# Reading a nanobody interface on an SRPBCC protein

The target is an SRPBCC domain-containing protein from Geobacteraceae, possibly one domain of it.

Target sequence: MAELTTEITLDAPVERIWQLLTDFGLYPEWNPLFTKATGPVNPGERFDLVVKLPGMDPFPIKPVLQEAEPKSRLSWQSSMISSVVLSWTFCYELHCLSSERLRITQRSLFKGLLSPLFTFAMKKPVTDGMNSLNDALKRWGEKGNVSCMKC

Starting nanobody sequence: EVQLVESGGRLVRTGGSLRLSCAASGFTFDDYVEGWFRQAPGKEREVVAAILREADITTHASFVKGRFTISRDNAKNTVYLQMNSLKPEDTAVYYCAAIPARPRGGRFFPTYWGQGTQVTVSS

In silico complex, binder last:
């Protein structure tokens, strides 16, 4: 089974966090899980992404961006062999709690026939990487003055 | 360096049984998912079954449910596919594959393939 999730609450406006998540050029400066990202932030298009999981060598993937709903949801999917065999989906979900406070949920899911095997093998390193990303979001995201306009 | 050698593919009659073997060298199974794929003429290669040694977890495609069983002999570095109640639609080249269970060498889950073994099921 299934989906790996983490959740953290930040004292930051959603606009700042959305900018941080969508400005791929800045990932090397703050993002410990996705250490480099290059390409368009357009649903349906591929981009280049470097993933660094704790205890492992970094590796590049070429995911397809799935969703980019402003200030709400950003997700992508990468596959091995084909999406029927194995795919890996990652999603940020942003929920405004107030003008200066939001909740971020990260979701990661392996799908396809091989997914039970890879979910078992990758559960800990992926969860640890997502927690590292949460720590970075708190450190780098709680410094702004741009507020959530509507919650 | 990583080598996978399939054997056991033959002509069999409908309803018959056959066991495929995949001998592996150049790596340890502790680090890999191993699986069987097949490709029939004019069709795309599809996964049949796979096994993760570390947790003894297996998965089988729905089209072989109850008929095929994947298993492993870790002492021999060999993975088996026991095929029972064979049907003409099972006719295909069967490939052994190994996939690192964790990213390695700067690649996202590279797949290593054997050369394949032909299974033909006659009426």
């Amino acid at each position: 089974m299934a989906e790996l999730t983490t959740e953290i609450t930040l004292d930051a406006p959603v606009e700042r966090i959305w900018q941080l998540l969508t400005d791929f050029g800045l990932y090397p400066e703050w993002n410990p899980l996705f250490t480099k990202a290059t390409g368009p932030v357009n649903p349906g298009e591929r981009f280049d992404l470097v993933v660094k999981l704790p205890g492992m060598d970094p590796f590049p993937i070429k995911p397809v961006l799935q969703e980019a709903e402003p200030k709400s949801r950003l997700s992508w999917q990468s596959s091995m062999i084909s999406s029927v065999v194995l795919s890996w989906t990652f999603c940020y979900e942003l929920h405004c709690l107030s003008s200066e406070r939001l909740r971020i949920t990260q979701r990661s899911l392996f799908k396809g026939l091989l997914s039970p095997l890879f979910t078992f093998a990758m559960k800990k390193p992926v969860t640890d990487g997502m927690n590292s990303l949460n720590d970075a979001l708190k450190r780098w995201g709680e410094k702004g003055n741009v507020s959530c306009m509507k919650c | 360096e990583v080598q996978l050698v399939e054997s056991g593919g033959r002509l069999v009659r409908t309803g018959g049984s056959l066991r495929l073997s995949c001998a592996a060298s150049g790596f340890t199974f502790d680090d890999y998912v191993e699986g069987w794929f097949r490709q029939a003429p004019g069709k795309e290669r599809e996964v049949v079954a796979a096994i993760l040694r570390e947790a003894d977890i297996t998965t089988h495609a729905s089209f072989v449910k109850g008929r095929f069983t994947i298993s492993r002999d870790n002492a021999k570095n060999t993975v088996y596919l026991q095929m029972n109640s064979l049907k003409p639609e099972d006719t295909a080249v069967y490939y052994c594959a190994a996939i690192p269970a964790r990213p390695r060498g700067g690649r996202f889950f590279p797949t290593y393939w054997g050369q394949g073994t032909q299974v033909t099921v006659s009426s």

The target site is hydrophobic, combining helical L117, F118, F120, A121 and M122, strand residues F59 and I61, and loop residues such as M56, M80, I81 and L113. Numbering is sequential along each chain, without an antibody scheme.

Every structure, gain, loss and tie here is computed rather than measured. Each binder mutant is built on and compared with the incumbent, the best design so far.

## F109L

Problem: If we introduce F109L, should we expect the binder to improve?

Solution: No, expect no meaningful change. In CDR3, leucine keeps phenylalanine's contacts with target M80, L86 and F118 but loses M122, suggesting that the ring is dispensable in this design. F109 stays.

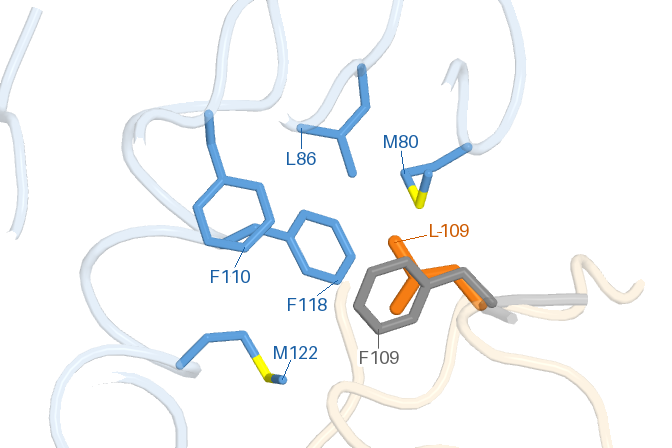
F109L near target M80, L86, F118 and M122, with the old side chain gray, the new one orange and target residues blue. In every panel, a dashed line is a polar contact in that particular model; some don't hold up in repeat predictions, and the text doesn't count them.

## F108P

Problem: With F108P, would the complex be more or less stable?

Solution: Far more stable, by prediction. This CDR3 position keeps target F59 and trades I61 and W88 for M80. Binder V47 also gains target V85, and binder F109 gains target I81. Proline's compact, rigid ring may seat the loop better. This mutant becomes the incumbent.

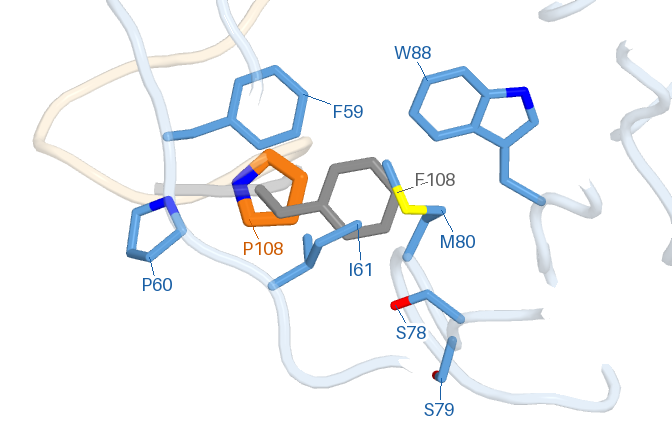
F108P near target F59, I61, M80 and W88.

## P108Y

Problem: Would P108Y likely compromise the binder's hold?

Solution: Yes, the predicted hold weakens. Tyrosine keeps target F59 and M80 and adds I61, but despite gains elsewhere, binder F109 loses target M122 and binder L52 loses target A121. Both aromatic residues trail proline, perhaps through bulk or backbone shape. P108 stays.

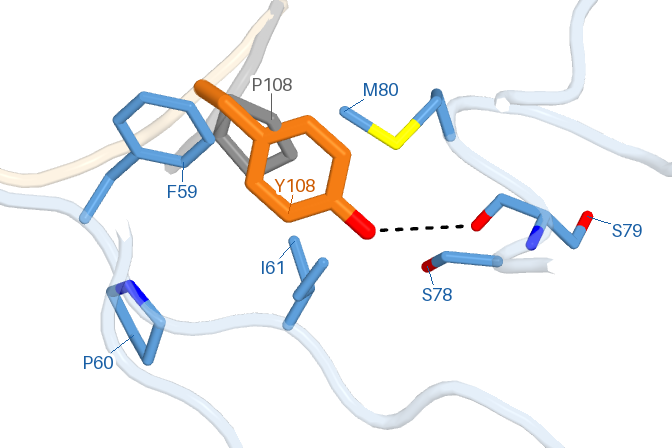
P108Y beside target F59, I61 and M80.

## L52I

Problem: In choosing what to keep, should we expect L52I to bind worse than the incumbent?

Solution: Yes, it is predicted to bind worse, and is dropped. Either side chain at this CDR2 position meets target L117, F120 and A121, so the contacts do not explain the decline.

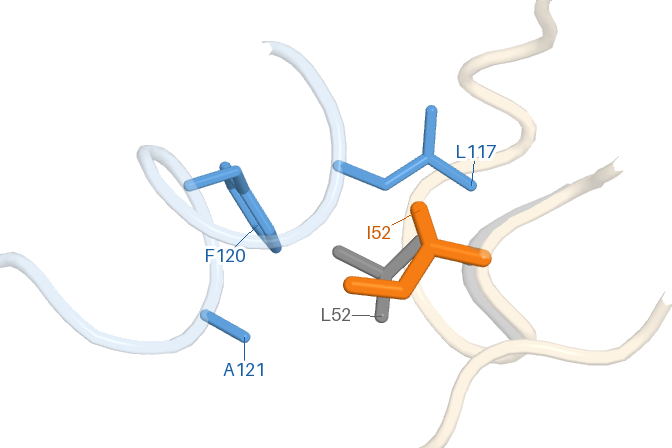
L52I facing target L117, F120 and A121.

## R107P

Problem: Briefly, what does R107P do to binding?

Solution: It improves predicted binding. Arginine in CDR3 only grazes target F59, proline has no lasting partner, and binder L52 loses target A121. Contacts do not account for the gain, which may come from a stiffer loop. The incumbent now carries F108P+R107P.

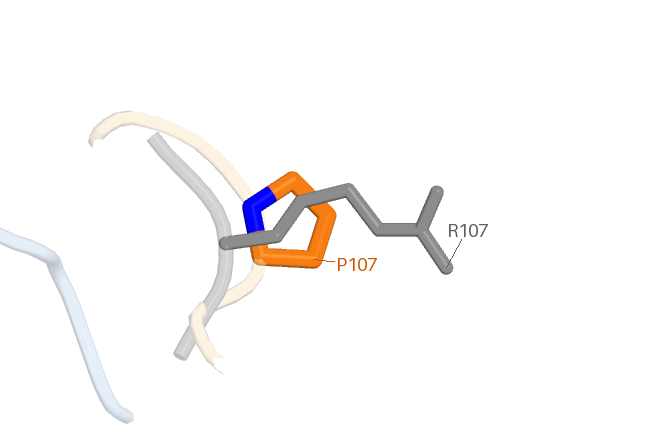
R107P, with no target residue near enough to draw.

## A101I

Problem: Should we expect an improvement from A101I?

Solution: No, expect a large decline. Alanine in CDR3 lightly brushes target F118, A121 and M122. Isoleucine presses against F118 and A121, but binder I99, R102 and P103 lose target F118, M56 and M122, respectively. Added bulk may displace these neighbours. A101 stays.

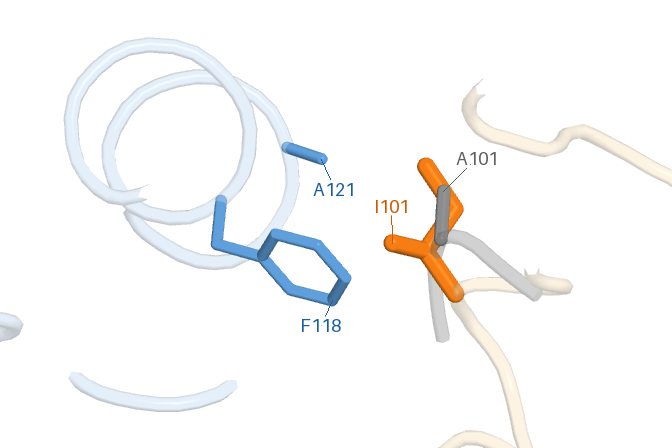
A101I beside target F118 and A121.

## I51L

Problem: Would I51L make the complex more or less stable?

Solution: About equally stable, as modelled. Both residues merely skim target L117 from CDR2, which may be why the replacement matters little. The incumbent stands.

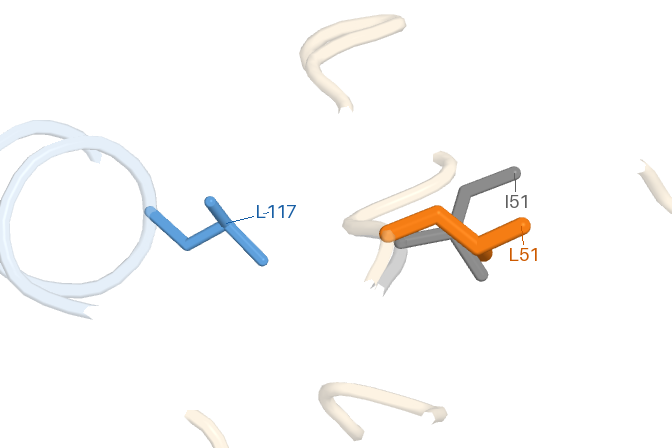
I51L near target L117.

## T59W

Problem: Is T59W likely to loosen the binder's hold?

Solution: Yes, the prediction is far worse. Threonine in CDR2 hydrogen-bonds to the backbone of target L113 and rests against L117. Tryptophan removes the hydroxyl and adds bulk, but the mutant cannot be placed reliably, so the cause is uncertain. Threonine stays.

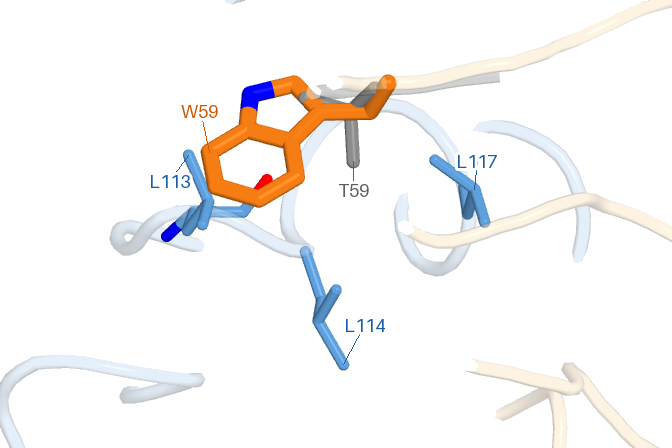
T59W overlaid on the earlier design's pose, near target L113, L114 and L117.

## L52I with F108P+R107P

Problem: Should L52I bind worse than the incumbent now that both prolines are present?

Solution: Yes, far worse by prediction. Leucine contacts target L117 and F120, whereas the mutant has no dependable bound arrangement. Isoleucine's branching next to the backbone may fit poorly in both backgrounds. L52 stays.

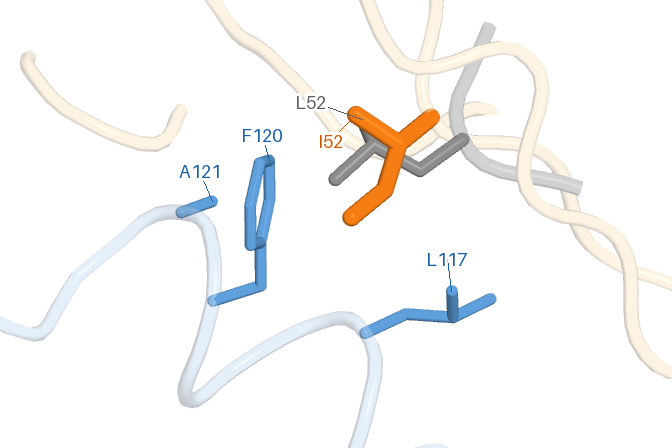
L52I near target L117, F120 and A121.

## T111F

Problem: In short, how does T111F affect binding?

Solution: It greatly impairs predicted binding. Threonine in CDR3 hardly reaches target I81, while phenylalanine engages M80 and I81. Despite gains elsewhere, binder I99, P103 and P108 lose target I81, M122 and M80, respectively. The ring may compete for surface already covered. T111 stays.

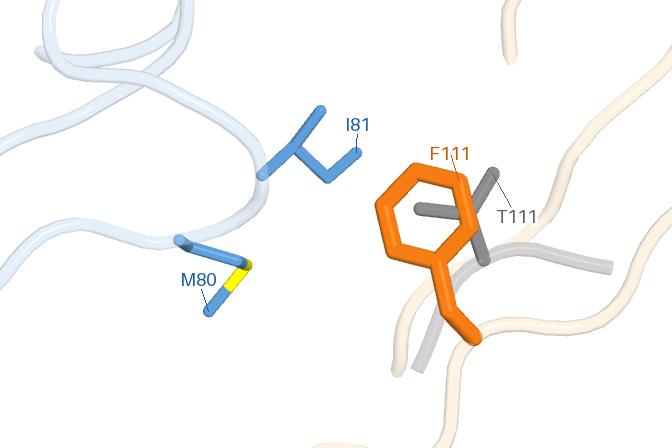
T111F beside target M80 and I81.

## A101L

Problem: If we introduce A101L, should the binder improve?

Solution: No, expect a steep decline. Leucine firms up alanine's faint contact with target F118, but binder I99 loses that partner, and binder P103 loses target F59 and M122. Crowding again seems plausible, and alanine remains.

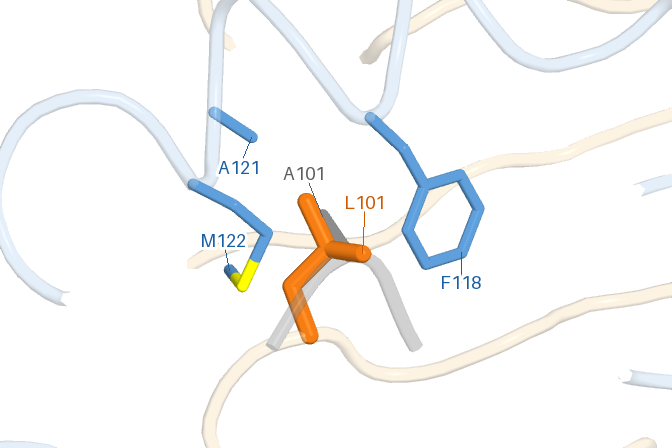
A101L near target F118, A121 and M122.

## I99E

Problem: With I99E, would the complex gain or lose stability?

Solution: It is predicted to be far less stable. Isoleucine in CDR3 lies against target I81 and F118, while the mutant yields no trustworthy placement. Burying a charge among these oily residues is probably costly. I99 stays.

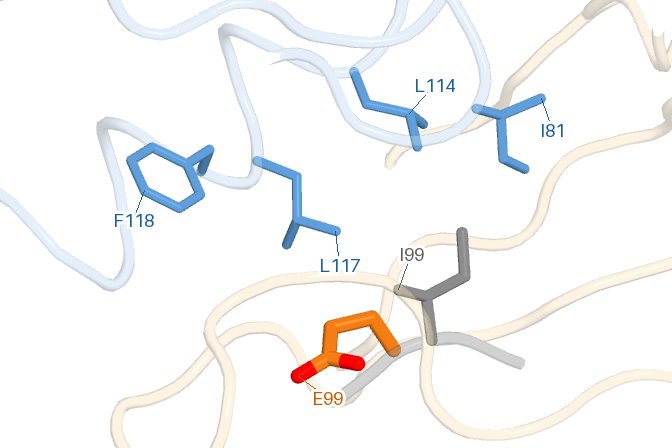
I99E among target I81, L114, L117 and F118.

## V33A

Problem: Would V33A compromise the hold on the target?

Solution: Yes, severely in the prediction. Valine in CDR1 nestles against target L117 and F118, whereas alanine only brushes L117. The binder shifts and forms some new contacts, but its I99 loses target I81 and F118, and its R102 loses target M56. Valine, which seems to brace the interface, is retained.

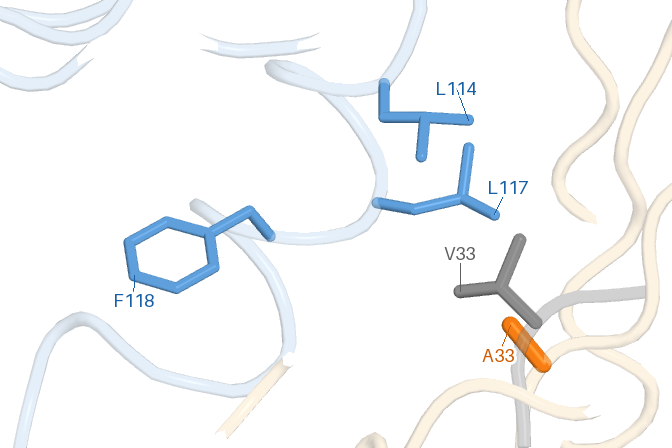
V33A facing target L114, L117 and F118.

## I57T

Problem: As we sort designs, should I57T bind worse than the incumbent?

Solution: Yes, expect far worse binding. Isoleucine in CDR2 covers target L117 and F120, and the mutant's position on the target is uncertain. Threonine is probably too small or polar for this patch, and is dropped.

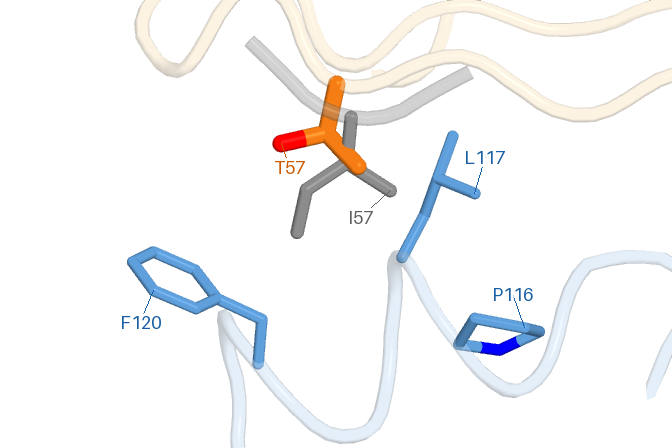
I57T overlaid on the earlier design's pose, near target P116, L117 and F120.

## I57L

Problem: Briefly, what about I57L and binding?

Solution: No real effect is predicted. Leucine preserves the contacts with target L117 and F120 while others rearrange, suggesting that hydrophobic bulk matters more here than branching. The incumbent stands.

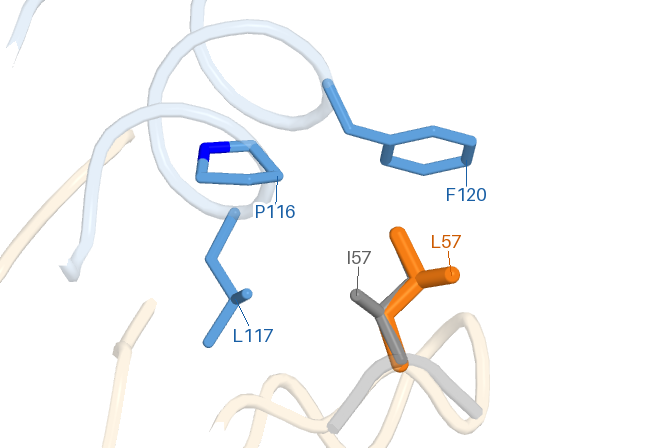
I57L beside target P116, L117 and F120.

## A101F

Problem: Should introducing A101F improve the binder?

Solution: No, expect a large decline. The ring leans on target F118 and A121, which alanine only grazes, but binder P103 loses target F59 and M122, and binder P108 loses target M80. The loop apparently lacks room, so A101 stays.

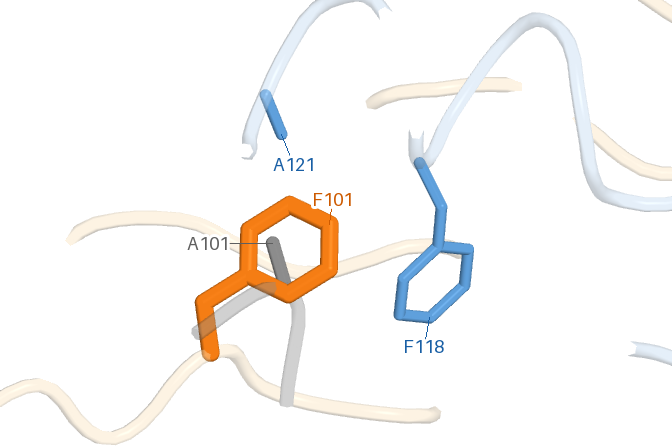
A101F near target F118 and A121.

## F109Y

Problem: Would F109Y leave the complex more or less stable?

Solution: Far less stable, as computed. Tyrosine keeps target M80 and F118 but loses I81, L86 and M122. Since leucine is tolerated in the starting design, the polar hydroxyl or its extra length is the likely trouble. F109 stays.

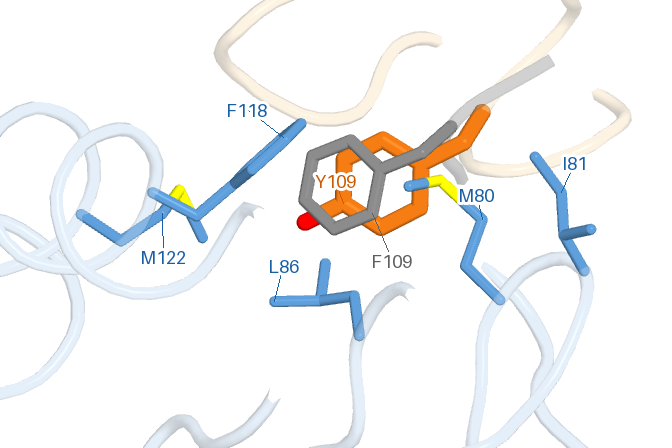
F109Y among target M80, I81, L86, F118 and M122.

## What this target wants

The best design carries F108P+R107P and is predicted to bind far better than the start.

Final sequence: EVQLVESGGRLVRTGGSLRLSCAASGFTFDDYVEGWFRQAPGKEREVVAAILREADITTHASFVKGRFTISRDNAKNTVYLQMNSLKPEDTAVYYCAAIPARPRGGPPFPTYWGQGTQVTVSS

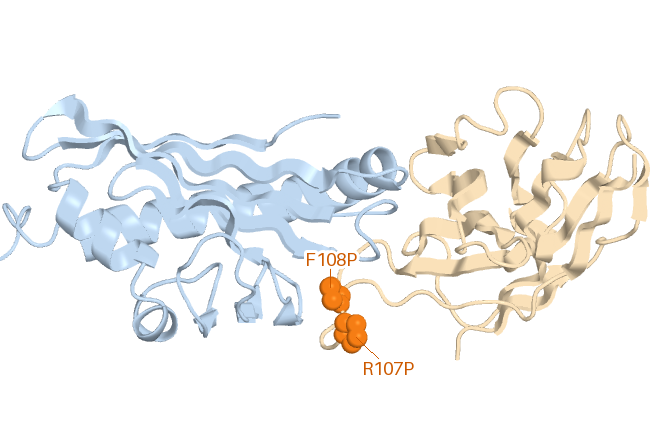
The final complex, with the target pale blue, the binder pale orange and the F108P+R107P side chains as orange spheres.

The predictions favor hydrophobic coverage of the target helix by binder V33, L52 and I57, with leucine acceptable at 57 but isoleucine disfavored at 52. Binder T59 adds a hydrogen bond to the target backbone. In CDR3, they favor nonpolar I99 and F109 bridging target I81 and F118, and prolines at 107 and 108, probably for loop shape.

They disfavor polar replacements at binder 57, 99 and 109, shrinking 33, enlarging 101, and aromatic rings at 59, 108 and 111. On this surface, a bigger side chain often gains contacts at its neighbours' expense.